# Fitting a minibinder to a DinB-like protein

A tryptophan sits on a loop of the target, a DinB-like domain-containing protein from Deinococci, and the third and fourth helices of an 87-residue minibinder gather around its broad ring.

Target: MTSDSALRRHVRDLLTKAQAHLMFDDVIRDFPLARLNERRDGLPYSAFEVLWHLRFTQRDILNFVREEPYEEVAWPAAYWPHRQDATEAEWHAEVAAFRADLAALLALLDDPRTDLFAVVPNGQPPQGEGQTWLREFLLVADHNAYHLGTLTVLRRLLDGA

Starting binder: SYTLFEVIFRRIRDLINNAPLADEAKAVAREFLRDLETGGGSGLSEGGPREKASAYIQRLQDIADRETDPDKKANAEEVVLNIDWLL

The two are predicted to dock like this:
């Protein structure tokens, strides 16, 4: 196994495998849909808001590596939903969008033409900060892990109640 | 009824106005609130909006780490937690 192929496998595992935390499909399975919009125990967001944020941010990173030009959106305003009364249909739409965009990220990671150490086009100075393909894949894994942990705890509170 | 931003804005503003908090921490927290009102700042962004939030968090945590008053320390860390919820 080459160093490049080992690195791609490890990054893929961070994106797809339940190693240190439950993965997306584990957390989503049989989610208590009647309770999507509850903000619990002083938390400033609901399960739907966290899911929406996960989907949006993953898509934003996908756009950063894929679109030319990349259109920057206002943080934090654009990274969280404007509504607090999501339907079950909207939940399912967010789940489907997250899965589709993750598949697109994995296809880019699995493409041998993707140079993990190359700066992505939108990362080129002075507009970018030298962000590599590797950095962006790791950012997806990092951000997803953080919020999947949050969503796991929130789900357990909702299930246990 | 309140959006996530309104909740976070109000919580941080309350800490600035009503809690024991070092003047240096208040100044950083006010700067963050201004960025929230203007949609993510004045264009000083490098590496995207989340790196701006991380910079605020690091500045506040450095202040909290130097703080000897336990109430001021805890309240500076509470500002950090409120910013963190936006990541």
């Amino acid at each position: 196994m080459t160093s490049d192929s080992a690195l791609r496998r490890h990054v893929r595992d961070l994106l797809t495998k339940a190693q240190a935390h439950l993965m997306f499909d584990d957390v989503i399975r049989d989610f208590p849909l009647a309770r999507l919009n509850e903000r619990r125990d002083g938390l400033p967001y609901s399960a739907f808001e966290v899911l929406w944020h996960l989907r949006f941010t993953q898509r934003d990173i996908l756009n950063f590596v894929r679109e030319e030009p990349y259109e920057e959106v206002a943080w934090p305003a654009a990274y969280w939903p404007h509504r607090q009364d999501a339907t079950e249909a909207e939940w399912h739409a967010e789940v489907a969008a997250f899965r589709a965009d993750l598949a697109a990220l994995l296809a880019l990671l699995d493409d041998p033409r993707t140079d993990l150490f190359a700066v992505v086009p939108n990362g080129q100075p002075p507009q970018g900060e030298g962000q590599t393909w590797l950095r962006e894949f790791l950012l997806v894994a990092d951000h997803n892990a953080y919020h999947l942990g949050t969503l796991t705890v929130l789900r357990r509170l909702l299930d246990g109640a | 009824s309140y959006t996530l931003f309104e909740v976070i804005f109000r919580r941080i503003r309350d800490l600035i106005n009503n809690a024991p908090l070092a003047d240096e921490a208040k100044a950083v927290a006010r700067e963050f609130l201004r960025d929230l009102e203007t949609g993510g700042g004045s264009g000083l962004s490098e590496g995207g909006p989340r790196e701006k939030a991380s910079a605020y968090i690091q500045r506040l945590q450095d202040i909290a780490d130097r703080e000897t008053d336990p109430d001021k320390k805890a309240n500076a860390e509470e500002v950090v937690l409120n910013i963190d919820w936006l990541l």

That tryptophan is W75. Every structure and outcome here is a computed prediction, and nothing comes from an assay. Each step makes substitutions in the baseline, the best binder so far, and is judged against it.

## The chain ends and the third helix

Problem: Do Y2E, E46F and W85F together push predicted affinity up or down?

Solution: Up, by a lot, making this the baseline. Near the binder's N-terminus, E2 keeps a backbone hydrogen bond to target R39. In the fourth helix, F85 adds target L43 to the tryptophan's old partners, P44 and Y45. In the third, E46 grazes target E129, whereas F46 has no steady partner in this model. The pose shifts, bringing binder S45 against target F64 and E136. No single substitution can claim the gain.

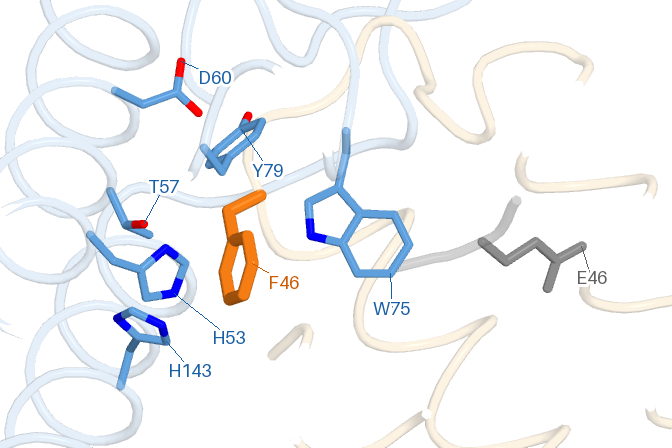
E46F near target H53, T57, D60, W75, Y79 and H143 (blue), with the old side chain (gray) overlaid on the pose of the new (orange). The close-ups each come from a single predicted structure, whose polar contacts are dashed; some don't hold up in repeat predictions, and the text doesn't count them.

Problem: Might S45P be expected to bind more poorly?

Solution: No, predicted binding is similar, and serine stays. In this binder loop, proline gives up a hydrogen bond to target E136 but adds contact with D60, I61 and Y70 and a backbone bond to R135. The trade may simply be even.

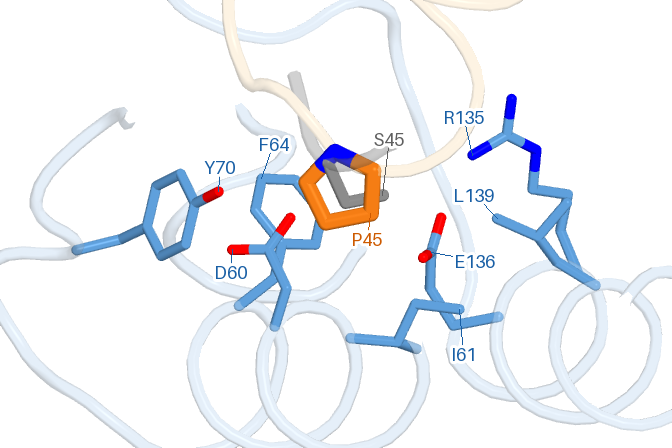
S45P among target D60, I61, F64, Y70, R135, E136 and L139.

Problem: Does A53P hurt or help modelled binding?

Solution: Neither, so the baseline stands. Proline in the third helix rests against target W75, which alanine only brushes. Meanwhile binder L44 takes over target F64 from S45, which also loses its hydrogen bond.

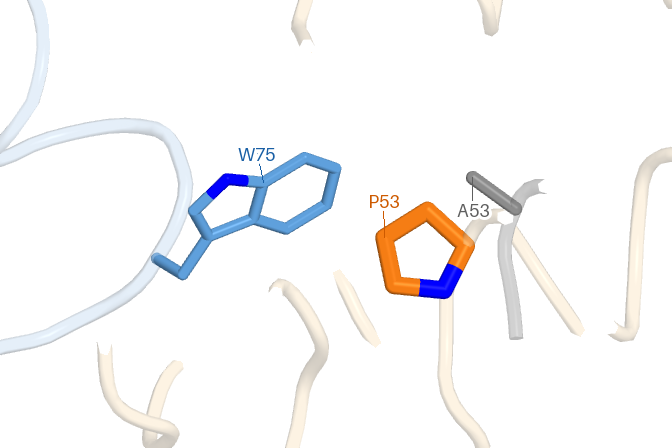
A53P beside target W75.

## The first helix and the central loop

Problem: How does L4V rate in prediction: helpful, harmful or neutral?

Solution: Helpful, and it joins the baseline. Leucine in the first helix touches target P44, Y45 and W80. Valine exchanges P44 for E49, and neighbouring binder F5 now reaches target A77. The shorter side chain may let the helix seat more comfortably.

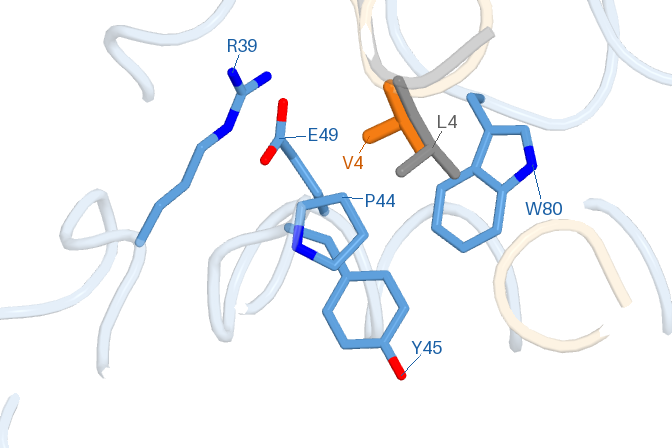
L4V with target R39, P44, Y45, E49 and W80.

Problem: Which way do E2R, F32V and G43E move predicted affinity?

Solution: Far down, so all are dropped. In the baseline, E2's backbone bonds to target R39 and Q84, second-helix F32 leans on target W75, and loop G43's backbone bonds to target E72. The variant cannot be placed reliably, so its contacts offer no explanation.

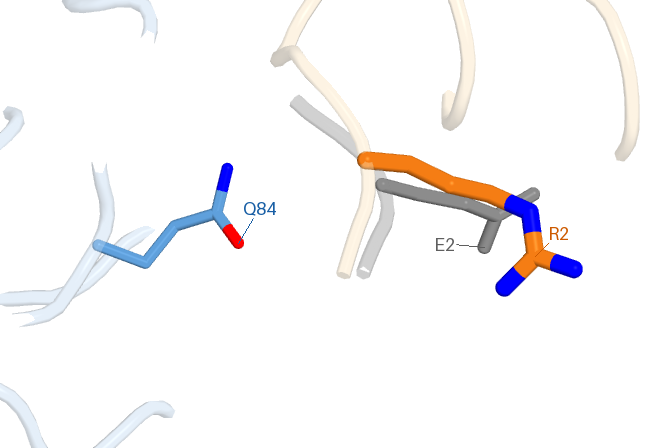
E2R near target Q84, with the variant overlaid on the earlier pose.

Problem: Should we expect poorer binding from R11M, F46I and A53L?

Solution: Yes, far poorer binding is predicted, and the baseline holds. In the current baseline's model, binder F46 fills a pocket of target T57, W75, Y79, L139 and H143, its backbone bonding to D60 and Y79. Isoleucine merely skims target F64. First-helix M11 loses arginine's hydrogen bond to the target's G42 backbone, while L53 still meets W75. Leaving the pocket is a plausible cause, though this step does not isolate it.

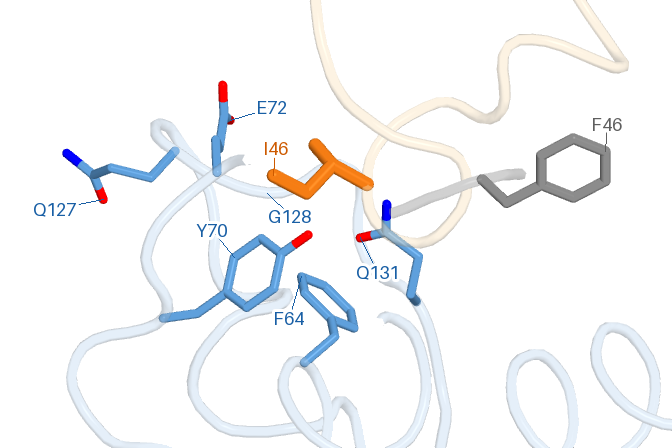
F46I near target F64, Y70, E72, Q127, G128 and Q131, with the old binder overlaid on the new pose.

Problem: Do T3Q, I8W and L44W hurt or help computed binding?

Solution: They hurt badly, and none is kept. Binder Q3 retains target H82 and adds R83, but W8 loses isoleucine's hold on target P44. Loop residue 44 leaves target E129 and, as tryptophan, enters the pocket used by binder F46, which loses target T57. The two rings may be competing for one site.

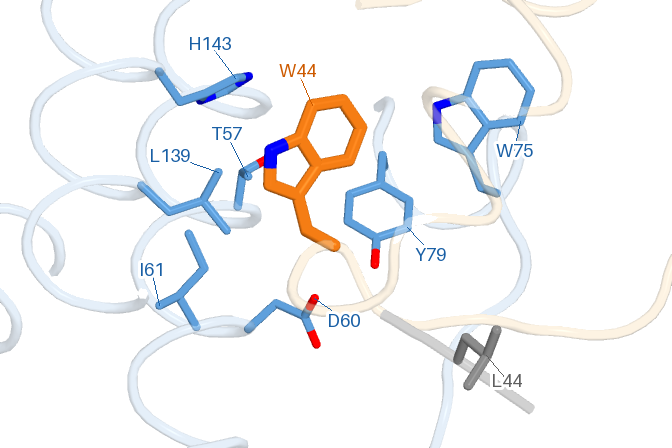
L44W among target T57, D60, I61, W75, Y79, L139 and H143, with the old binder overlaid on the new pose.

## The fourth helix and the pocket rim

Problem: Is L86R predicted to be helpful, harmful or neutral?

Solution: Very harmful, so leucine stays. Binder L86 nestles against target W75 and P76, with a backbone hydrogen bond to W80. Arginine touches and bonds to W75 but loses the others, and binder F46 loses target T57, W75 and H143. A long, charged side chain probably suits these nonpolar rings poorly.

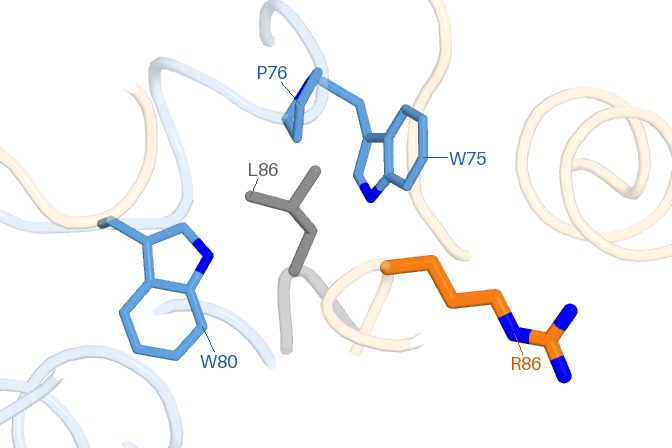
L86R beside target W75, P76 and W80.

Problem: Does S45N raise or lower expected affinity?

Solution: It lowers it and is set aside. Serine here touches target F64 and Y70, while asparagine hydrogen-bonds to D60 and Y70 and makes backbone bonds to Q131 and R135. Yet binder F46 loses target T57, W75 and Y79. The added polar bonds apparently fail to repay that lost packing.

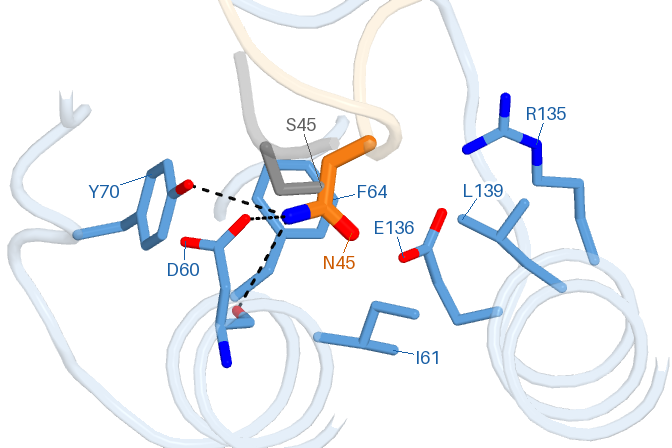
S45N among target D60, I61, F64, Y70, R135, E136 and L139.

## The target loops carrying P44 and W75

Problem: Might I8L be expected to weaken binding?

Solution: Yes, weaker binding is predicted, and isoleucine remains. Both side chains reach target P44 from the first helix. Binder F46 loses target W75, but the local contacts do not explain the decline.

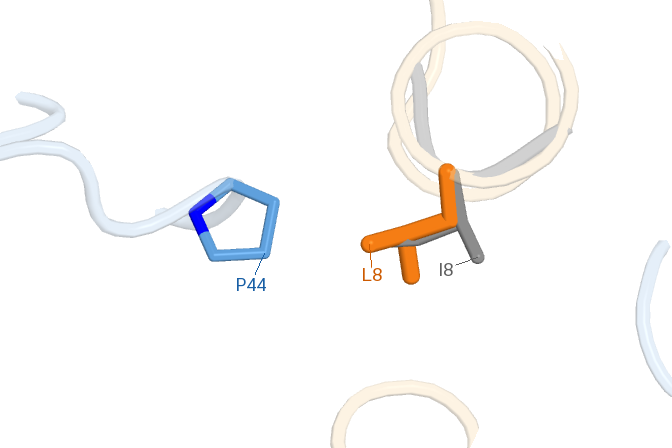
I8L beside target P44.

Problem: Would T3R, G41A and L86D hurt or help predicted binding?

Solution: They hurt greatly and are discarded. In the baseline, T3 lies against target H82, G41 grazes target E72, and L86 covers target W75 and P76. No dependable pose emerges for the variant. Charge at position 86 is a suspect, given L86R, but the other substitutions may contribute.

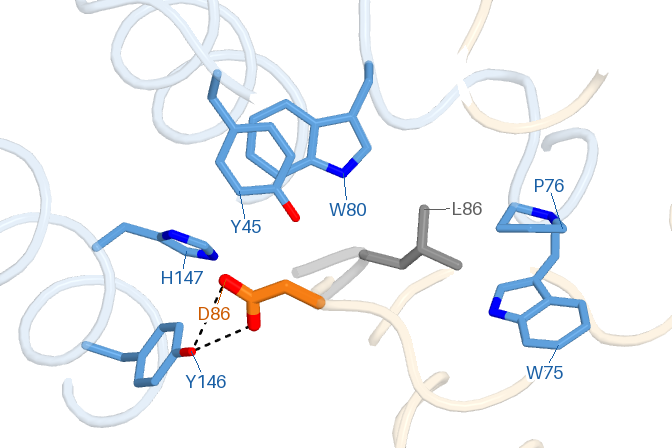
L86D with target Y45, W75, P76, W80, Y146 and H147.

Problem: How would you rate G41F for modelled binding: helps, hurts or neutral?

Solution: It helps and enters the baseline. Where the loop glycine scarcely reaches target E72, phenylalanine lies against W75. Binder S45 gains a hydrogen bond to target D60, and F46 adds target I61. The new ring plausibly shields more of the tryptophan from water.

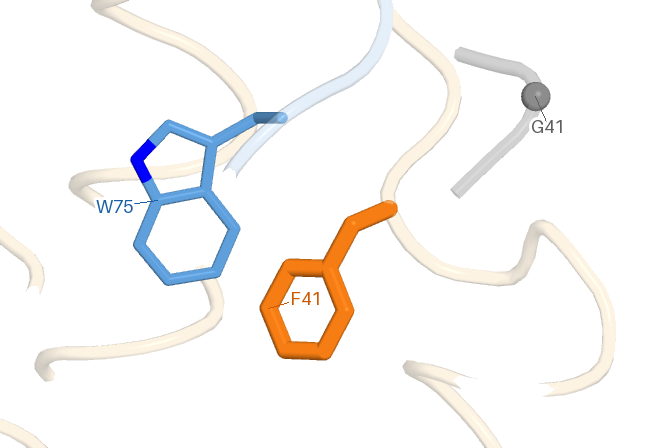
G41F beside target W75, with the old binder overlaid on the new pose.

Problem: Do S1G, V7I and I8A send predicted affinity up or down?

Solution: Neither direction, it seems, so the baseline is unchanged. At the binder's tip, glycine loses serine's hydrogen bonds to target Q84. Position 7 keeps target P44 and position 8 lets go, while binder V4 picks it up, perhaps compensating.

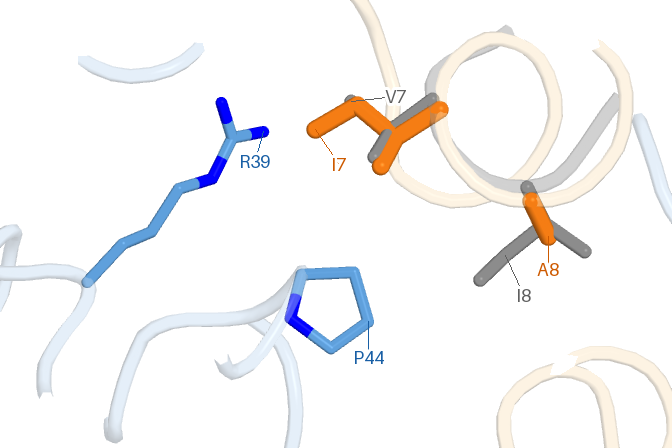
V7I and I8A near target R39 and P44.

Problem: Is R11L likely to bind more poorly?

Solution: No, similar binding is expected, and arginine stays. Leucine loses the hydrogen bond to the backbone of target G42 and finds no lasting partner. That bond looks dispensable, which suggests its loss is not the main trouble in the earlier step containing R11M.

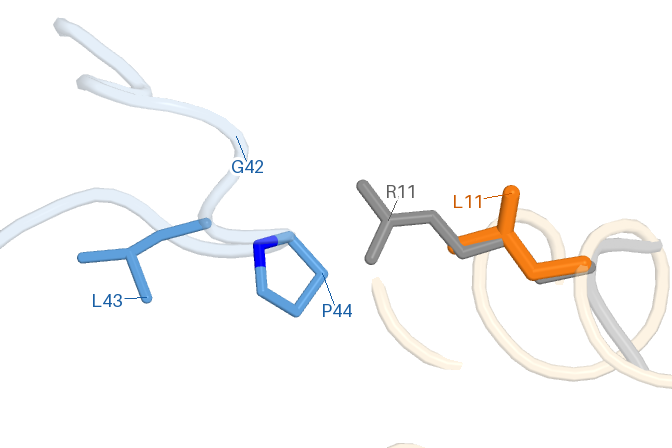
R11L near target G42, L43 and P44.

Problem: Does A53F hurt or help computed binding?

Solution: It hurts, so alanine remains. Both touch target W75, but with phenylalanine binder L36 loses W75 and binder L44 loses target F64. Binder S45 swaps its bond to target D60 for bonds to R135 and E136. Since compact proline is tolerated here, bulk may be the difficulty.

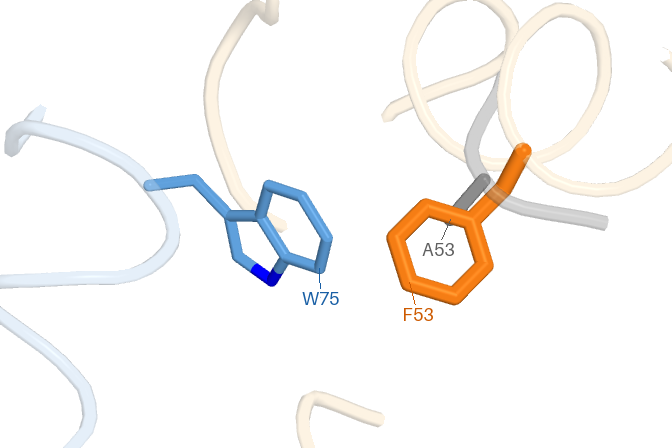
A53F beside target W75.

Problem: What is the prediction for F5P: helpful, harmful or neutral?

Solution: Neutral, and the baseline stands. In the first helix, proline keeps target P76 and trades A77 for W80. Binder F9 also reaches P76, possibly covering for the missing aromatic ring.

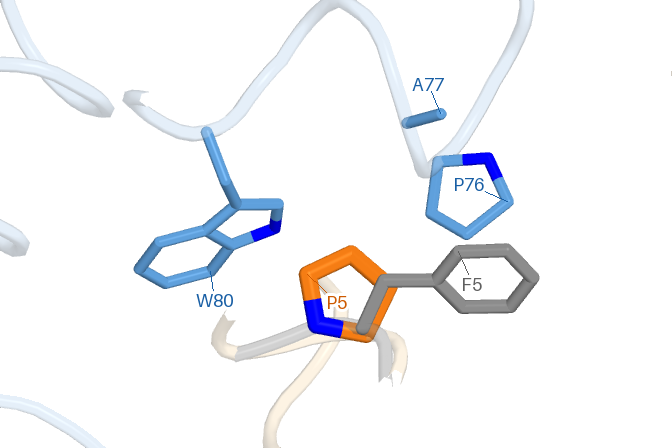
F5P with target P76, A77 and W80.

## The whole interface

The best design carries Y2E, L4V, G41F, E46F and W85F, and is predicted to bind far better than the start.

Final binder: SETVFEVIFRRIRDLINNAPLADEAKAVAREFLRDLETGGFSGLSFGGPREKASAYIQRLQDIADRETDPDKKANAEEVVLNIDFLL

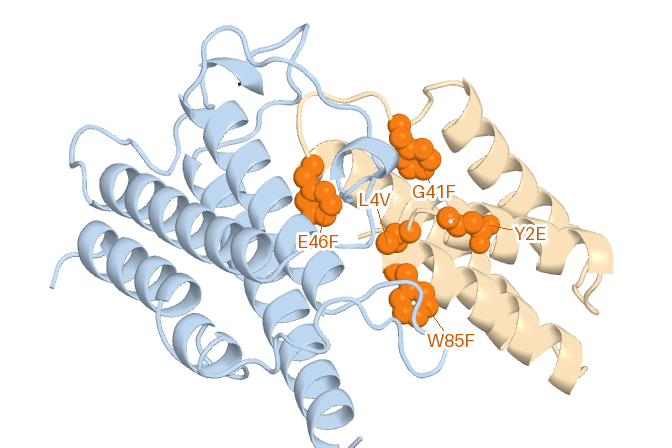
The final complex, with the target pale blue, the binder pale orange and side chains that differ from the start as orange spheres.

The predictions favor a nonpolar collar around target W75: an aromatic ring at binder position 41, leucines at 36 and 86, and something compact at 53. They also favor binder F46 seated in the neighbouring pocket, its backbone bonded to target D60 and Y79, although no step changes that residue alone. Along target P44 and Y45, they prefer valine at binder position 4 and isoleucine at 8 over leucine, with F85 alongside.

The hydrogen bond from binder R11 and the ring of F5 appear optional. The things to avoid, on these predictions, are charge at position 86, bulk at 53, and loop substitutions that draw F46 from its pocket, even when they add hydrogen bonds.